Scientist: This site mixes greasy helical surface with charged side chains and the exposed backbone of a strand. How can one binder cover the nonpolar parts while giving the polar groups partners? The target is a ribosomal subunit interface protein from Colwellia, possibly one domain of it, and the binder is a nanobody.

Target: MMVTTTFRHKTQDYQLKSYVNKIVENLTFYTDLINCIQVTFETDSCRKGNAKYGCHISIHLLGKKNIDIKVISNYARDAFDLAFNQLSNRLKNSVRHKKIADHS

Starting nanobody: QVQLVESGGGLVQAGGSLRLSCAASGFDFPKVNVRWYRQAPGKEREWVAAIFFVFGSTYYADSVKGRFTISRDNAKNTVYLQMNSLKPEDTAVYYCNVLQEINSYSVSSYWGQGTQVTVSA

Structure prediction before any mutation:
């Protein structure tokens, strides 16, 4: 599984990148269908001192439709958390519990 | 009306344990993510741990992994941070943070007032 994190219009935020990588890596415990994950952060610098941060997560699944989630917030980490939560919920519904579906 | 109350902080010797609590009200608690942050004097706030409601998954900063455990009790609308093998470097104000979805495209978050943890050598 390959993970990329990109910061547009901003210097790299190492702590946020580390946070994202750690959160995203655990998806492999729930499915092995993930080919790659792309996480992109954007800012709107034209706001009146209240910057909005966009987080876009694009996930490429083996043999399934790709998933794209986009969220905005006053804080980049919050935008990521909701985007990841929505991604996780879609994966849960789409992948049918492969690791726990050991029953008769 | 939303409310977050942290508790369980205090003074403890190195190697000791504490359990922090974050009591949340006014949220749809089984459907929220909760994060713990900490801030030492003169330092920026840093992330410590998170619990996500989908899959019930938990995540930790490298500095606390293996020593801290985050958990939730939906019946009590409370998230816990069990802190074991405490070090002086863990001394900080610990903050609970809960995300609230505004709509499918945006989110905001809420912070508690914090609880002090002091670890003496």
């Amino acid at each position: 599984m390959m993970v990329t994190t990109t910061f547009r219009h901003k210097t790299q935020d190492y702590q946020l990148k580390s946070y994202v990588n750690k959160i995203v890596e655990n998806l492999t415990f729930y499915t092995d269908l993930i080919n790659c994950i792309q996480v992109t952060f954007e800012t709107d610098s034209c706001r009146k001192g209240n910057a909005k941060y966009g987080c876009h997560i694009s996930i490429h699944l083996l043999g399934k439709k790709n998933i794209d989630i986009k969220v905005i917030s006053n804080y980049a980490r919050d935008a990521f958390d909701l985007a990841f939560n929505q991604l996780s919920n879609r994966l849960k519904n789409s992948v049918r519990h492969k690791k726990i579906a050991d029953h008769s | 009306q939303v409310q977050l109350v942290e508790s369980g902080g205090g003074l403890v010797q190195a190697g000791g344990s504490l359990r922090l609590s974050c009591a949340a009200s006014g949220f749809d608690f089984p459907k929220v993510n909760v994060r713990w942050y900490r801030q030492a004097p003169g330092k920026e706030r840093e992330w410590v741990a998170a619990i996500f409601f989908v899959f019930g998954s938990t995540y930790y900063a490298d500095s606390v992994k293996g020593r801290f455990t985050i958990s939730r009790d939906n019946a009590k609308n409370t998230v816990y941070l069990q802190m074991n093998s405490l070090k002086p470097e863990d001394t900080a104000v610990y903050y609970c943070n809960v995300l609230q979805e505004i709509n499918s495209y945006s989110v905001s978050s809420y912070w508690g007032q914090g609880t002090q943890v002091t670890v003496s050598a």

Colleague: Structures and outcomes here are computed, with each edit's effect inferred from how a prediction model rates the interface, so nothing is measured. Numbering is sequential along each chain, not an antibody scheme. Initially, the binder's CDR2 lies against target helices, Arg35 in CDR1 reaches a pair of target aspartates, and CDR3 pairs with the strand.

Scientist: What do Y105R and S106T do in CDR3?

Colleague: They score about level with the starting design, which stays. Arg105 keeps the tyrosine's backbone hydrogen bond to target Ile72, a bond that needs no particular side chain. Ser106 rests against Ile72, whereas threonine only grazes it and Leu82.

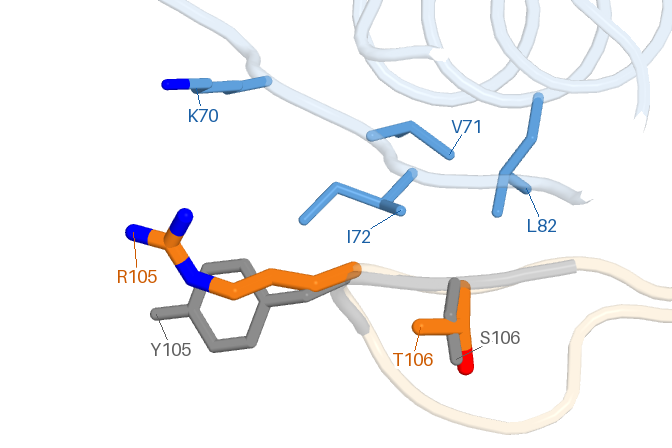
Y105R and S106T near target Val71, Ile72 and Leu82, with old side chains gray, new ones orange and target residues blue. Here and below, any dashes link polar atoms that lie close in one sampled model; the discussion ignores those that don't recur across predictions.

Scientist: And Y59L in CDR2, with S106V?

Colleague: That is predicted to impair binding severely, leaving no reliable pose. Tyr59 lies against target Ile23 and Asn26. Leucine lacks its flat ring and hydroxyl, though valine beside target Ile72 could also contribute.

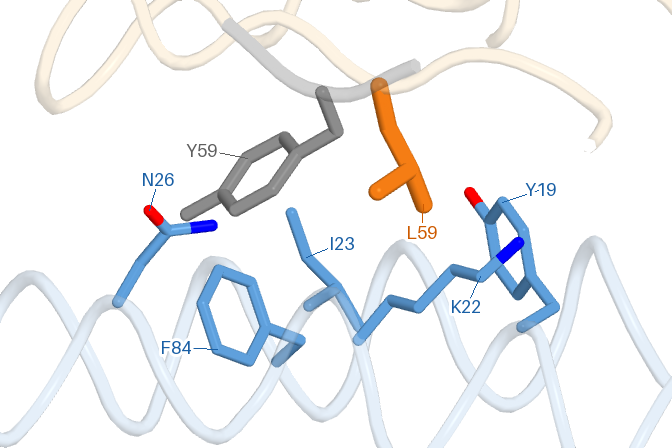
Y59L near target Lys22, Ile23 and Asn26.

Scientist: How about A50L and F53T, both in CDR2?

Colleague: Predicted binding is essentially unchanged, so neither is kept. Leu50 brushes target Tyr19, Ile23 and Asp81, where alanine has no steady contact. Thr53 replaces ring packing on target Asn85 with a hydrogen bond. Meanwhile binder Arg35 loses its contact with Arg77, and Trp47 with Lys22, so gains and losses may cancel.

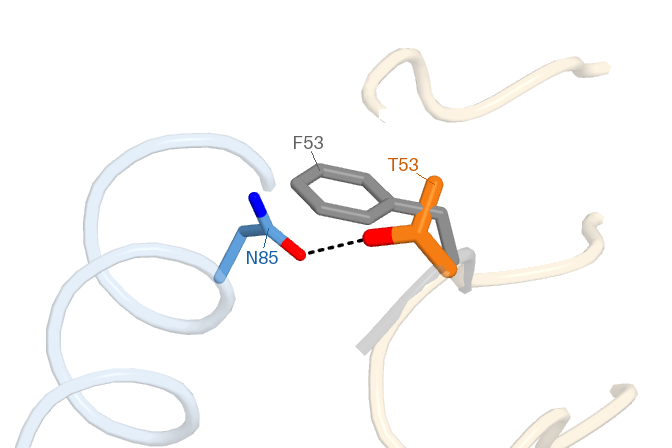
F53T beside target Asn85.

Scientist: Suppose Y59R comes with S104R in CDR3?

Colleague: It scores far below the start, and the complex becomes uncertain. Arginine replaces the ring on target Ile23 and brings positive charge near Lys22, plausibly a poor fit. Ser104 bonds to target Gln86 through its backbone, and its replacement's share is unclear.

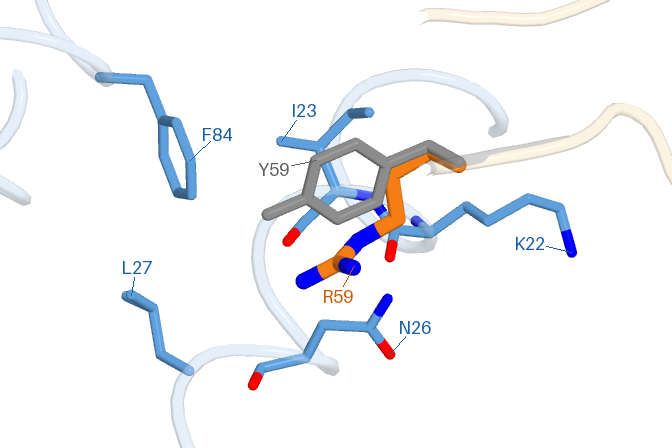
Y59R, laid onto the earlier pose, near target Lys22, Ile23 and Asn26.

Scientist: What about N33R and R35L in CDR1?

Colleague: The pair is computed to be strongly unfavorable, with no trustworthy placement. Leucine cannot form Arg35's salt bridges to target Asp78 and Asp81. An arginine at 33, where asparagine only skims Asp81 and Asn85, apparently cannot stand in.

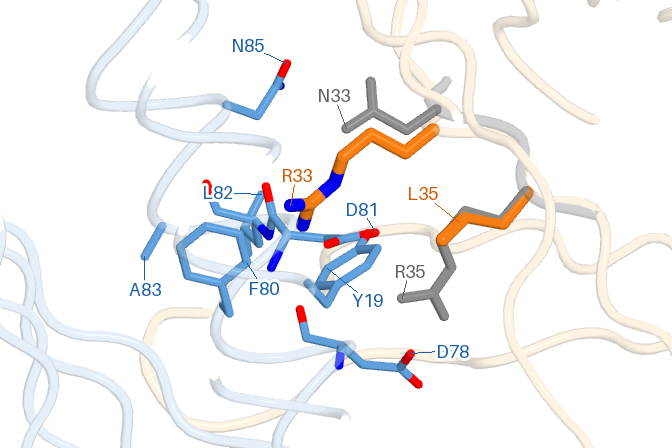
R35L and N33R, laid onto the earlier pose, near target Asp78, Asp81 and Asn85.

Scientist: T58V in CDR2 and S109Y in CDR3?

Colleague: Predicted binding is badly impaired, and no dependable pose emerges. Thr58 has no lasting target contact, but Ser109 hydrogen-bonds to target Asp78. I suspect tyrosine is too large to reproduce that short link.

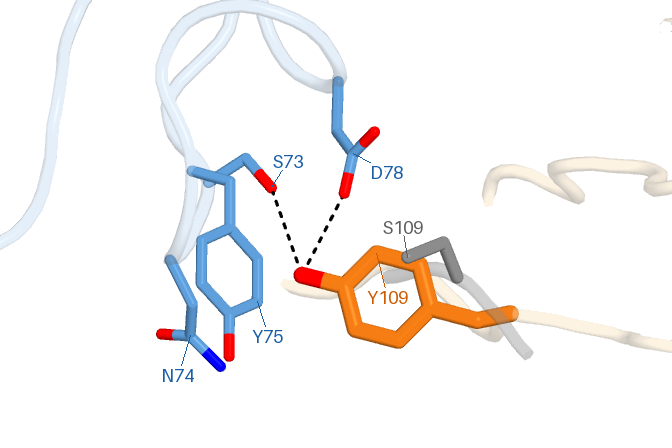
S109Y near target Ser73, Tyr75 and Asp78.

Scientist: What happens with R35E and S106V?

Colleague: The design falls far below the start, without a credible pose. Glutamate would face target Asp78 and Asp81, turning attraction into repulsion. That is the likeliest cause, although S106V again complicates the reading.

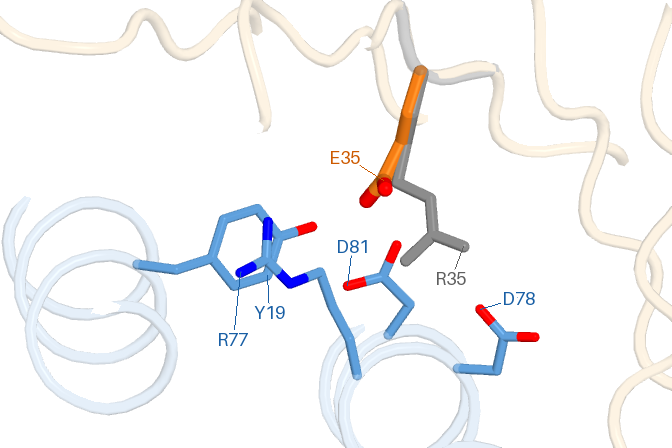
R35E, laid onto the earlier pose, near target Arg77, Asp78 and Asp81.

Scientist: And Y59K with S108T in CDR3?

Colleague: They are computed to be very unfavorable, and the model cannot place the binder confidently. Ser108 makes no steady contact, which points toward position 59, where flexible lysine would cover target Ile23 less well than a ring.

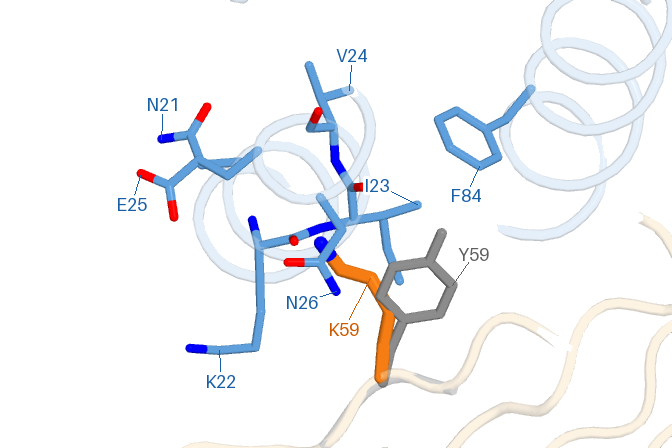
Y59K, laid onto the earlier pose, near target Lys22, Ile23 and Asn26.

Scientist: What about Y59N with S108Y?

Colleague: This scores far below the start, with an unresolved pose. Asparagine can hydrogen-bond but offers target Ile23 little nonpolar surface. The lost ring is a common thread, though the bulk at 108 may matter too.

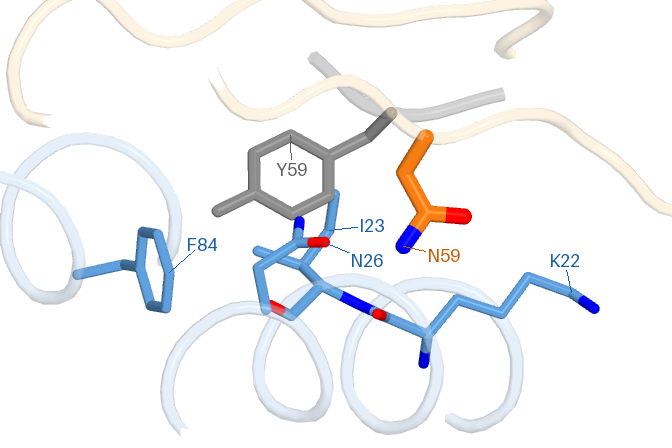
Y59N near target Ile23, Asn26 and Phe84.

Scientist: How do F55Y and S57R fare in CDR2?

Colleague: They are predicted to impair binding sharply, leaving the arrangement uncertain. Phe55 nestles against target Tyr30, Ser88 and Lys92, and Ser57 just reaches Tyr30. Either the added hydroxyl or the long arginine could crowd that corner.

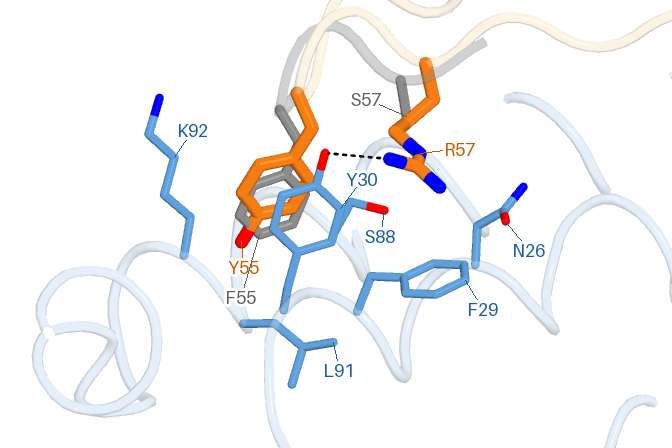
F55Y and S57R near target Asn26, Tyr30, Ser88 and Lys92.

Scientist: What of N103T and V107A in CDR3?

Colleague: These are predicted to improve binding, and both enter the best design so far. Ala107 retains valine's backbone bonds to target Ile72 and Ser73 and its packing on Leu82, but leaves Asp78. Position 103 grazes Leu82 before and after. Elsewhere, binder Trp47 gains contact with target Arg77, and Ser57 bonds to Asn26. Perhaps the binder settles more closely, though neither edit can take sole credit.

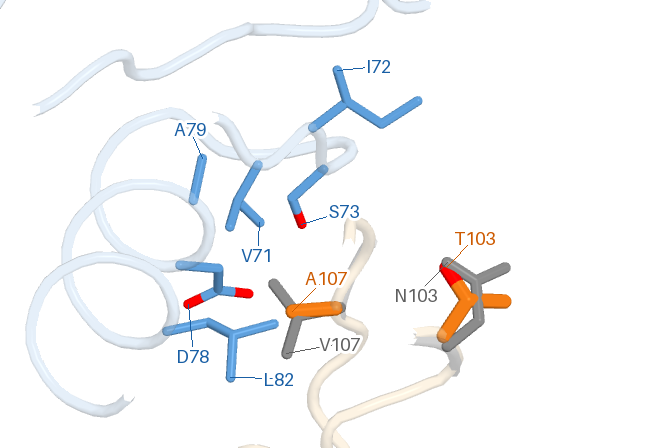
V107A and N103T near target Ile72, Ser73, Asp78 and Leu82.

Scientist: On that design, what do Y59R and the CDR3 edit L99N do?

Colleague: They score far below it, and no convincing pose remains. Tyr59, now also hydrogen-bonded to target Asn26, is gone. Leu99 spans target Asp78, Asp81 and Leu82, and the polar asparagine would probably pack less well there.

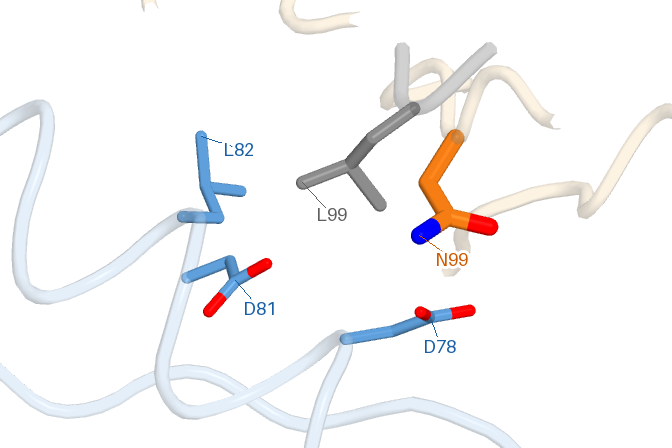
L99N, laid onto the earlier pose, near target Asp78, Asp81 and Leu82.

Scientist: And V34L in CDR1 with S106T?

Colleague: The pair is computed to be favorable, and both are carried forward. The contacts don't explain why: neither residue at 34 steadily meets the target, and threonine, like serine, only skims target Val71, Ile72 and Leu82.

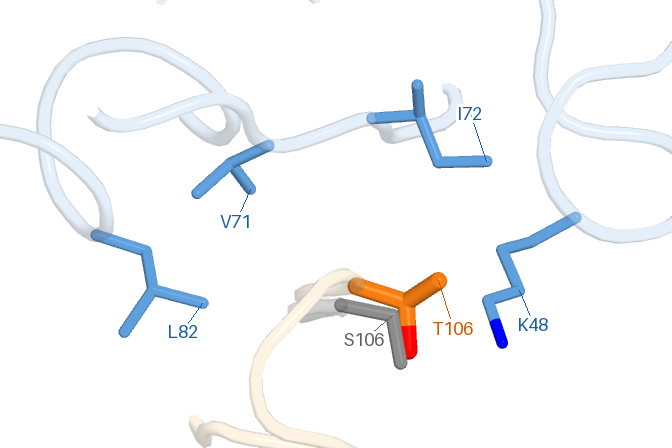
S106T near target Val71, Ile72 and Leu82.

Scientist: What about F52H in CDR2 with L99M?

Colleague: That scores below the best design so far, so it is dropped. His52 keeps phenylalanine's contacts with target Ile23 and Phe84 but loses Asp81. Met99 preserves leucine's partners, and binder Ala107 gains target Asp78. The smaller, more polar ring may suit this greasy patch less well.

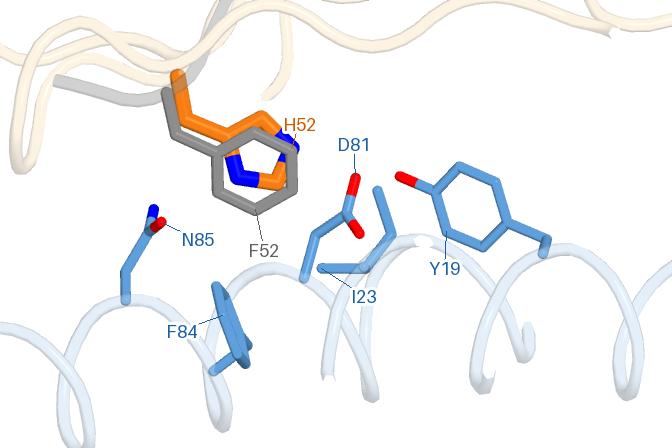
F52H near target Ile23, Asp81 and Phe84.

Scientist: And F52W with L99Y?

Colleague: Computed binding is heavily impaired, and the pose turns unreliable. Phe52 and Leu99 both press against target Asp81, so enlarging both could overfill that space.

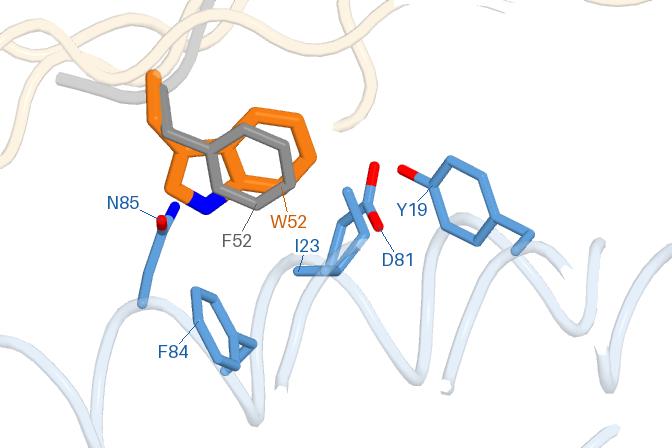
F52W, laid onto the earlier pose, near target Ile23, Asp81 and Phe84.

Scientist: How about F53P with Y105R?

Colleague: This scores above the best design so far, and both edits are kept. Pro53 still rests on target Asn85, and Arg105 retains the backbone bond to Ile72, while binder Trp47 loses target Lys22. Proline might stiffen CDR2, but the contacts show no clear cause. Y105R earlier belonged to a neutral pair, so context may matter.

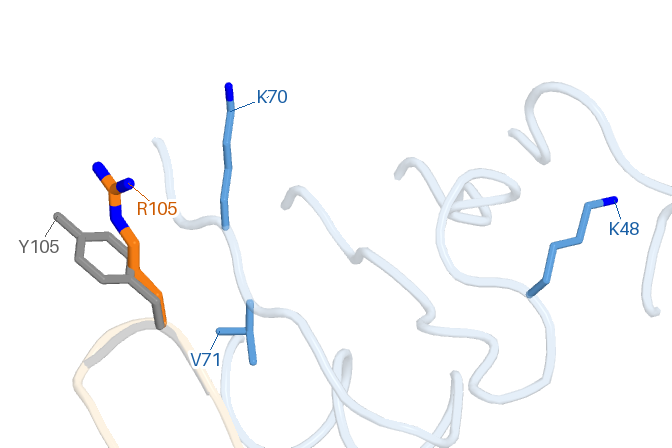
Y105R near target Lys48, Lys70 and Val71.

Scientist: What do F52L and the CDR3 edit E101I do?

Colleague: They are computed to be highly unfavorable, with no secure pose. Leucine removes the ring against target Ile23, Asp81 and Phe84. Isoleucine might seem suited to Glu101's partner, target Leu82, but its separate effect is unknown.

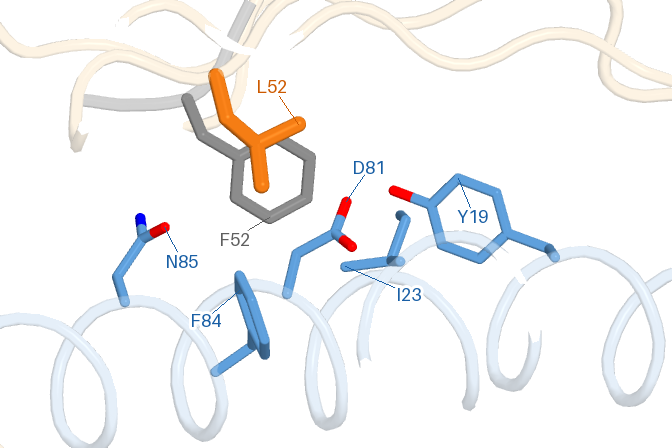
F52L near target Ile23, Asp81 and Phe84.

Scientist: Which design is best overall?

Colleague: The one carrying V34L, F53P, N103T, Y105R, S106T and V107A. It scores far above the start, with a confidently predicted interface.

Final nanobody: QVQLVESGGGLVQAGGSLRLSCAASGFDFPKVNLRWYRQAPGKEREWVAAIFPVFGSTYYADSVKGRFTISRDNAKNTVYLQMNSLKPEDTAVYYCNVLQEITSRTASSYWGQGTQVTVSA

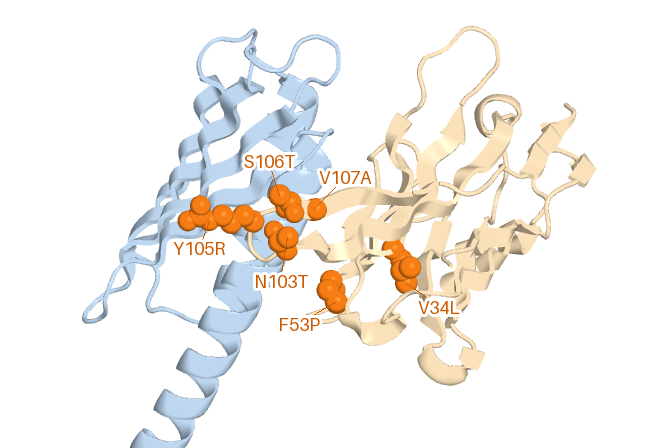
The final complex, with the target pale blue, the binder pale orange and side chains that differ from the start as orange spheres.

Scientist: So what does this target want from a binder?

Colleague: The predictions favor aromatic cover for its helices: binder Phe52 on target Ile23 and Phe84, Phe55 against Tyr30, and Tyr59 on Ile23 with a hydrogen bond to Asn26. Framework Trp47 covers target Tyr19 and Arg77.

They also favor matched polar partners. Binder Arg35 bridges target Asp78 and Asp81, with small Ser109 bonding to Asp78 and nonpolar Leu99 alongside, while binder Asp62 pairs with target Lys22. At the target's Ile72 and Ser73, binder positions 105 and 107 bond through their backbones, accommodating tyrosine or arginine at 105 and preferring, in combination, little alanine at 107.

The predicted gains come from changes that preserve these anchors. Avoid removing or reversing the charge at 35, replacing the rings at 52 and 59, or adding bulk at 55, 57, 99 and 109. Every edit comes paired with another, so these remain inferences about each position.